Client: The target is a TfoX N-terminal domain-containing protein from Arthrobacter.

Target sequence: MQSDPAQETLAQRIRQNLSSHPDVREKNMFGGVAFMVDGHLAVSAGRDGDLLVCVDPAHYQDLLIAGGQPAVMGAGRPMGEGWMNVPMDIIADGEALDWWISVGRTSRGG

Starting nanobody, numbered sequentially: QVQLVESGGGLVQPGRSLRLSCAASGYTISYDIMAWYRQAPGKQRELVASINSNGARPYADSVKGRFTISRDNGKNTVYLQMNSLKPEDTAVYYCNVFNKNYWGQGTQVTVSS

The predicted pose of the binder on its target:
């Protein structure tokens, strides 16, 4: 697997953010670097440097207002309201990235 | 029983300040994202401010620079300092544990001359 520079940079930032968390595992999945936290997929570094975030559907509309976008799979298929894409230019800000990672981390029981 | 209780609302003149508090019981909020929402009559609820466990605090554009969210984990409490209040800030303000669907009953803030 050959890394896209934007994806690898984002993956390194996520890895550093989660470095003190006791139960984090990485998986390479269809072009993304997924971060499993406490046994669930919390976030993934997308090939183009966007962040994929697992979210609680009850907050989906609020997360759209906060800068999230509907997430899609290959061929443009929607992933549903349990997932959110956050553009690279939003998470270029370290505070924003930290916040969005915590959204993913806390979206499931843990 | 998880309970969030908002307080500190009231009627104030434009330009004044209020400090809202949200005290949690039955649940330790230290590791969660805490959020303040508001809902004005006839409008949709809007996310005003939030704070995660590391202190990241995004704000809605309409309140940035005027409102400050903070937390005191020792008191299991979240605050919203609201400065330079405007009539447009009039709403019921709700505290929420983000991603856990725990909500307070709200506190009314009315900004009017």

Consultant: All structures and binding changes here are computed predictions, not observations.

Client: Is the nanobody's Asn54→Glu variant a tighter or a looser binder?

Consultant: Far looser, by prediction. Asn54, in CDR2, hydrogen-bonds to the target's Asp98, and the variant has no reliable bound structure. Glutamate probably hurts by replacing a hydrogen-bond donor with a negative charge beside another.

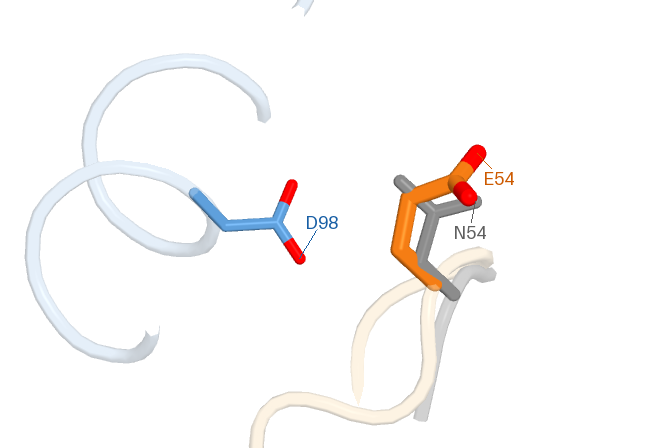
Asn54→Glu beside target Asp98, with the old side chain gray, the new one orange and target residues blue. Throughout, dashed lines are the polar contacts of just the one model drawn; the text goes by what most predictions agree on, which may be fewer bonds.

Client: Judge Ser50→His: does binding drop?

Consultant: Yes, predicted binding drops sharply. Ser50, also in CDR2, lies against the target's Trp99 and hydrogen-bonds to it. With histidine no convincing complex emerges, perhaps because the ring needs too much room.

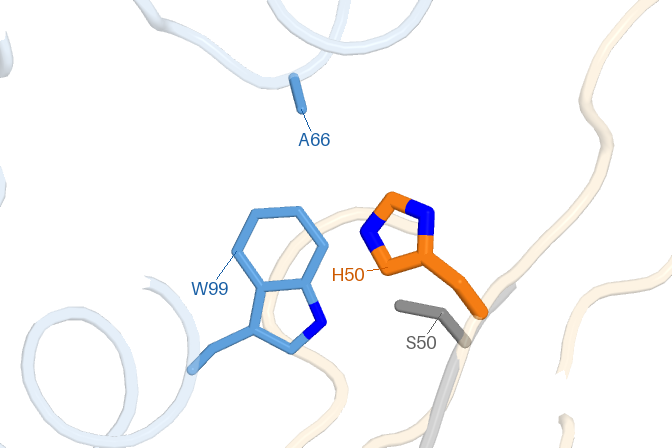
Ser50→His with target Ala66 and Trp99.

Client: Is Lys100→Arg a gain or a loss?

Consultant: A predicted gain, so we carry it forward. This CDR3 lysine only grazes the target's Gly109, whereas arginine hydrogen-bonds to the backbone of target Thr106 and rests against target Arg108. Those contacts apparently outweigh having two positive charges close together.

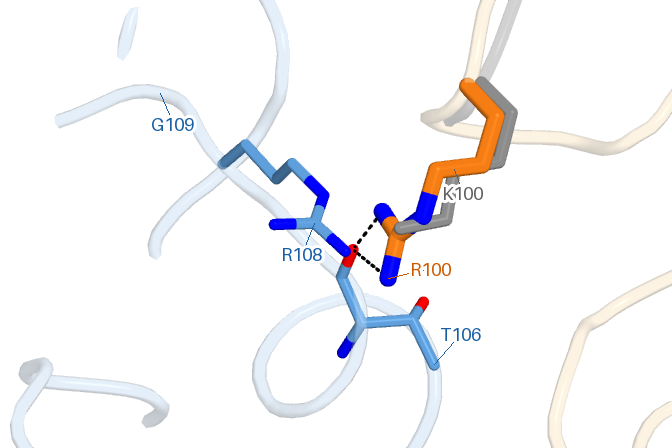
Lys100→Arg with target Thr106, Arg108 and Gly109.

Client: Against the best design so far, is Ile33→Leu + Phe98→Val tighter or looser?

Consultant: Much looser in the model, with no dependable placement on the target. Ile33, in CDR1, sits against target Ser102 and Val103, while Phe98, in CDR3, covers target His59, Leu63 and Val103. Both replacements are hydrophobic, so shape may matter, but neither can be blamed individually.

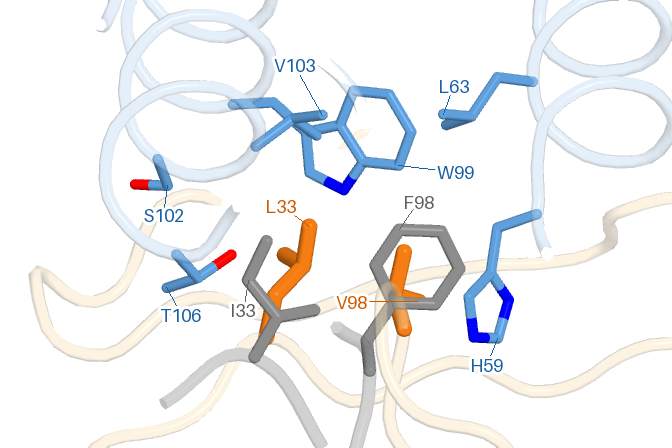
Ile33→Leu + Phe98→Val with target His59, Leu63, Trp99, Ser102, Val103 and Thr106.

Client: Does binding drop with Asn99→Asp?

Consultant: Yes, it is predicted to drop. Asn99, in CDR3, hydrogen-bonds to the target's His59, Thr106 and Val103 backbone. Aspartate gives up those bonds, though it still touches Thr106 and bonds through its backbone to target Arg108. The binder's Ala56 gains contact with target Asp98, but framework residues Tyr37 and Leu47 lose contacts with target His59 and Asp62, respectively. In this setting, the polar network seems to suffer.

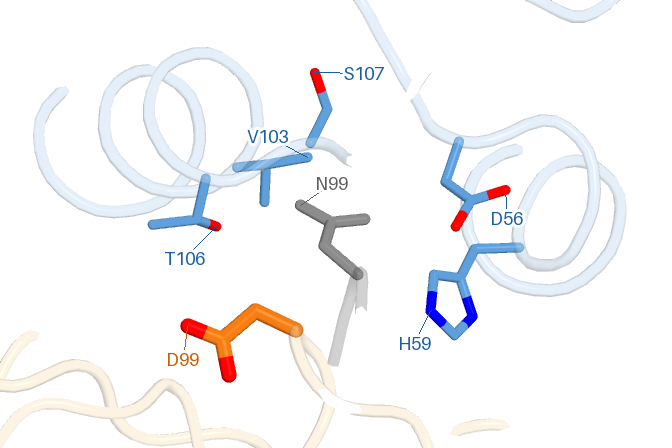
Asn99→Asp with target Asp56, His59, Val103, Thr106 and Ser107.

Client: Would you call Pro58→Tyr a gain or a loss?

Consultant: A large predicted gain, and we keep it. Proline at this CDR2 position touches only the target's Trp99; tyrosine reaches target Ala66 too, plausibly covering more nonpolar surface. The binder's Arg57 also gains a salt bridge to target Glu95, its Ala56 meets target Asp98, and its Asn99 bonds to the backbone of target Thr106.

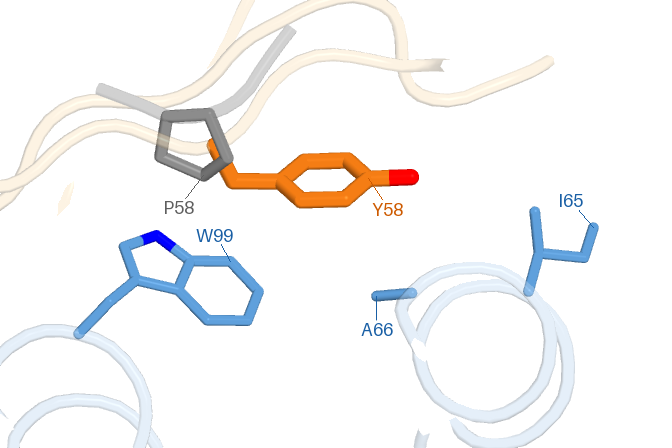
Pro58→Tyr with target Ile65, Ala66 and Trp99.

Client: Is Tyr31→Phe tighter or looser?

Consultant: Neither; predicted affinity about matches the best design so far, so Tyr31 stays. Neither ring makes lasting contact with the target from this CDR1 position, which may be why the hydroxyl matters little.

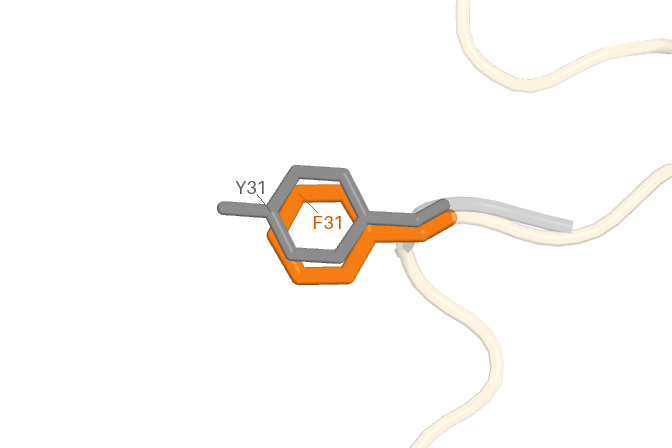
Tyr31→Phe, with no target residue close enough to draw.

Client: Judge Tyr58→Asp + Phe98→Leu: does binding fall?

Consultant: Yes, steeply, according to the model, which cannot settle on a complex. The binder loses one ring against target Ala66 and Trp99, and another against target His59, Leu63 and Val103. Either loss could be responsible.

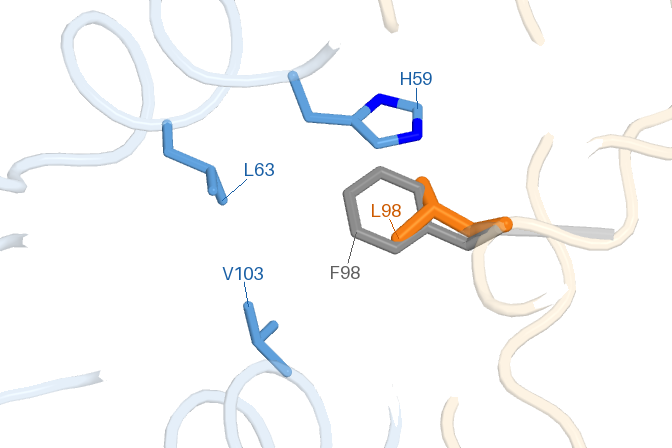
Phe98→Leu, overlaid on the earlier design's pose, with target His59, Leu63 and Val103.

Client: Is Phe98→Thr a gain or a loss?

Consultant: A heavy predicted loss. Threonine only brushes the target's His59 and leaves Leu63 and Val103 behind. Hydrogen bonds from binder Tyr37 to target His59 and from binder Asn99 to the target's Thr106 backbone also disappear. The ring seems to fill this patch and steady its neighbors.

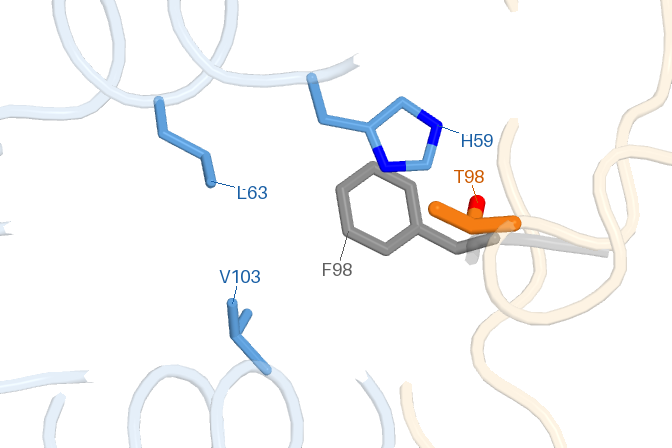
Phe98→Thr with target His59, Leu63 and Val103.

Client: Tighter or looser with Ser50→Asp?

Consultant: Far looser, the model suggests, with no trustworthy binding arrangement. Aspartate puts a charge where serine nestles against the target's Trp99. Since histidine also fares badly, this spot probably needs something small and neutral.

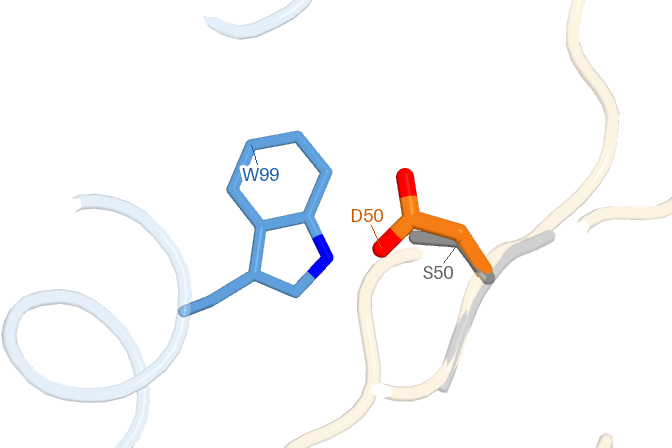
Ser50→Asp, overlaid on the earlier design's pose, with target Trp99.

Client: Does Asn52→Pro weaken binding?

Consultant: Yes, greatly, by prediction. Asn52, in CDR2, hydrogen-bonds to the target's Ser102 and to both the side chain and backbone of its Asp98. The variant yields no credible complex; proline cannot donate such bonds and may also distort the loop.

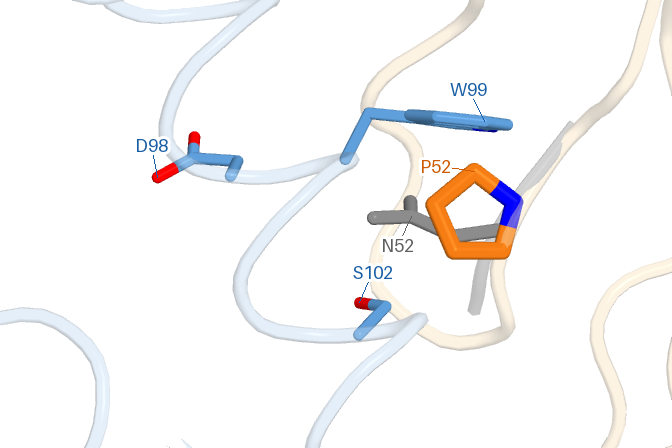
Asn52→Pro with target Asp98, Trp99 and Ser102.

Client: In your view, is Asn99→Ile a gain or a loss?

Consultant: Seemingly a large loss in computed binding. Isoleucine still touches the target's Thr106 but keeps none of asparagine's hydrogen bonds. Binder Tyr37 loses its bond to target His59, and binder Phe98 leaves target Val103. Nonpolar contact alone appears insufficient here.

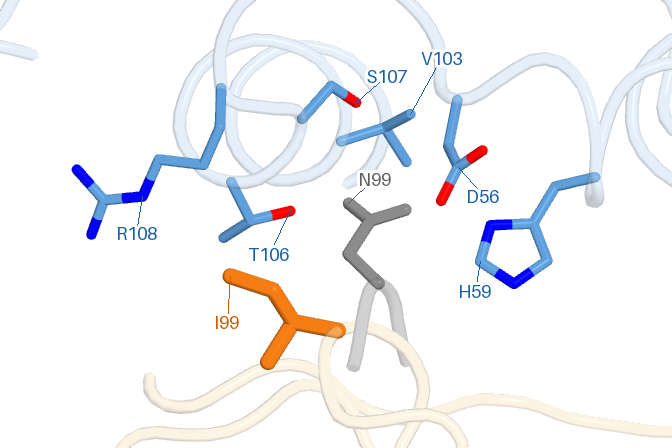
Asn99→Ile with target Asp56, His59, Val103, Thr106, Ser107 and Arg108.

Client: Is Tyr31→Asn + Asn99→Asp tighter or looser than the best design so far?

Consultant: Tighter, by prediction, and both changes are carried forward. Binder position 31 still has no steady target contact. Asp99 keeps a hydrogen bond to target Thr106 but loses asparagine's others and sits near the like-charged target Asp56. Binder Phe98 gains a backbone bond to target His59 as binder Tyr37 loses its bond there.

These contacts don't explain the improvement. Asn99→Asp alone was unfavorable before Tyr58 arrived, so its effect may depend on context, and neither change can take the credit.

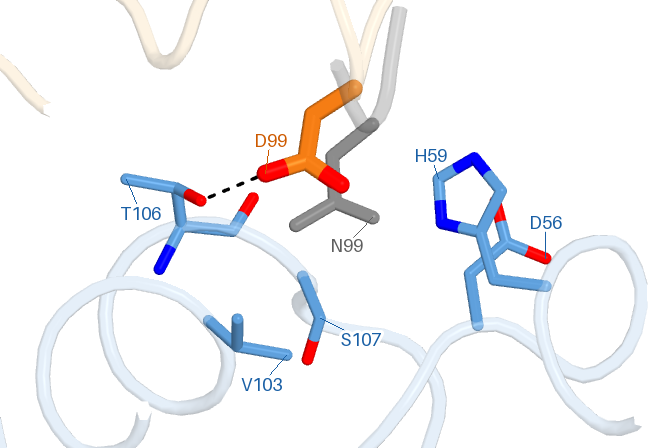
Asn99→Asp with target Asp56, His59, Val103, Thr106 and Ser107.

Client: Judge Tyr58→Leu + Asp99→Asn: does binding drop?

Consultant: Yes, predicted binding declines. Leucine still touches the target's Ala66 and Trp99, but the restored asparagine only skims target His59 and Thr106, without aspartate's hydrogen bond. New contacts from binder Arg45 to target Asp62, a salt bridge, and from binder Phe98 to target Leu63 apparently don't compensate. Either change could be the cause.

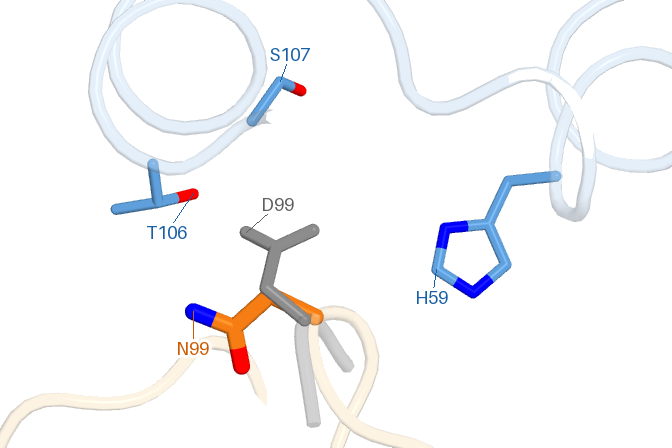
Asp99→Asn with target His59, Thr106 and Ser107.

Client: Is Asn54→Lys + Phe98→Thr a gain or a loss?

Consultant: A large predicted loss, with no well-defined complex. Lysine might in principle pair with the target's Asp98, as Asn54 does by hydrogen bonding, but threonine removes the ring against target His59. Phe98→Thr is already damaging alone, so this says little about lysine.

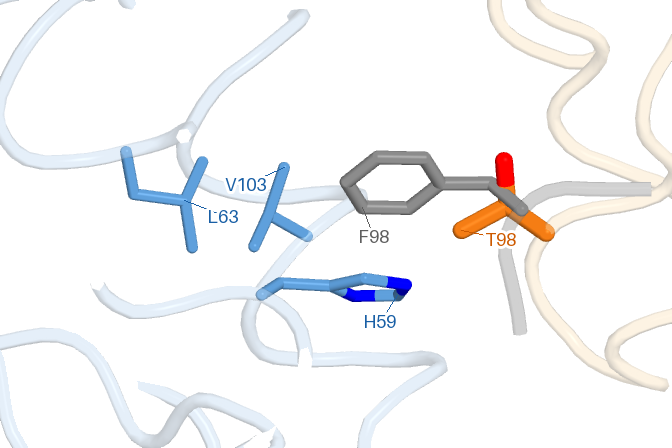
Phe98→Thr, overlaid on the earlier design's pose, with target His59, Leu63 and Val103.

Client: Is Ile33→Arg tighter or looser?

Consultant: Much looser, in the model, and no reliable docking remains. Isoleucine fits against the target's Ser102 and Val103, where a long, charged side chain is probably hard to accommodate.

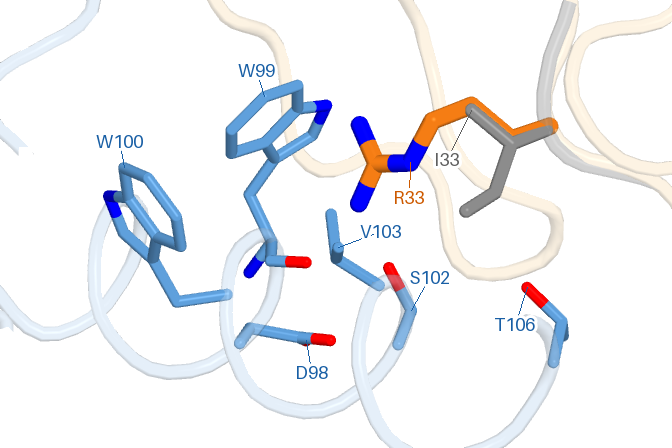
Ile33→Arg, overlaid on the earlier design's pose, with target Asp98, Trp99, Trp100, Ser102, Val103 and Thr106.

Client: Which design is best overall?

Consultant: The one with Tyr31→Asn + Pro58→Tyr + Asn99→Asp + Lys100→Arg. It is predicted to bind far better than the starting nanobody, with a confidently modelled interface.

Final sequence: QVQLVESGGGLVQPGRSLRLSCAASGYTISNDIMAWYRQAPGKQRELVASINSNGARYYADSVKGRFTISRDNGKNTVYLQMNSLKPEDTAVYYCNVFDRNYWGQGTQVTVSS

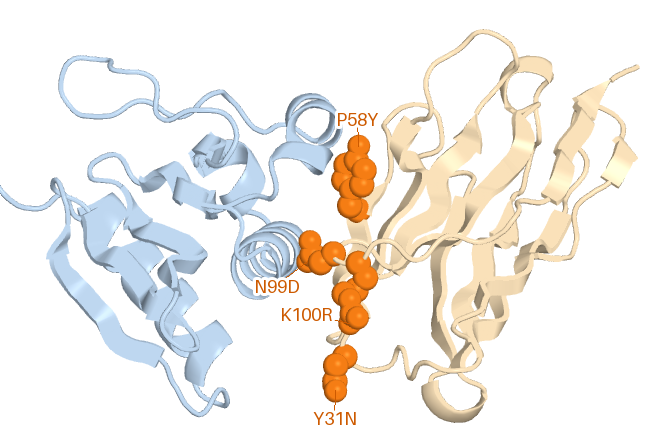
The final complex, with the target pale blue, the binder pale orange and side chains that differ from the start as orange spheres.

Client: What does this target want from a binder?

Consultant: The predictions favor a close fit to its largely helical face. That means aromatic rings at two binder positions: Tyr58 over target Ala66 and Trp99, and Phe98 against target His59. They also favor compact, hydrophobic Ile33 against target Ser102 and Val103, and small, neutral Ser50 beside target Trp99.

Among polar contacts, they favor binder Asn52 and Asn54 as hydrogen-bond donors to target Asp98. Binder Arg57 with target Glu95 and binder Tyr37 with target Asp62 also feature, though neither is varied. Binder position 99 seems to need a polar side chain that bonds to target Thr106, asparagine or aspartate depending on context. Arginine is preferred to lysine at binder position 100, although its contacts are not evident in the final model.

On the binder, the predictions argue against shrinking Phe98, adding bulk or charge at 33 or 50, and placing proline at 52, an acid at 54 or a purely nonpolar side chain at 99.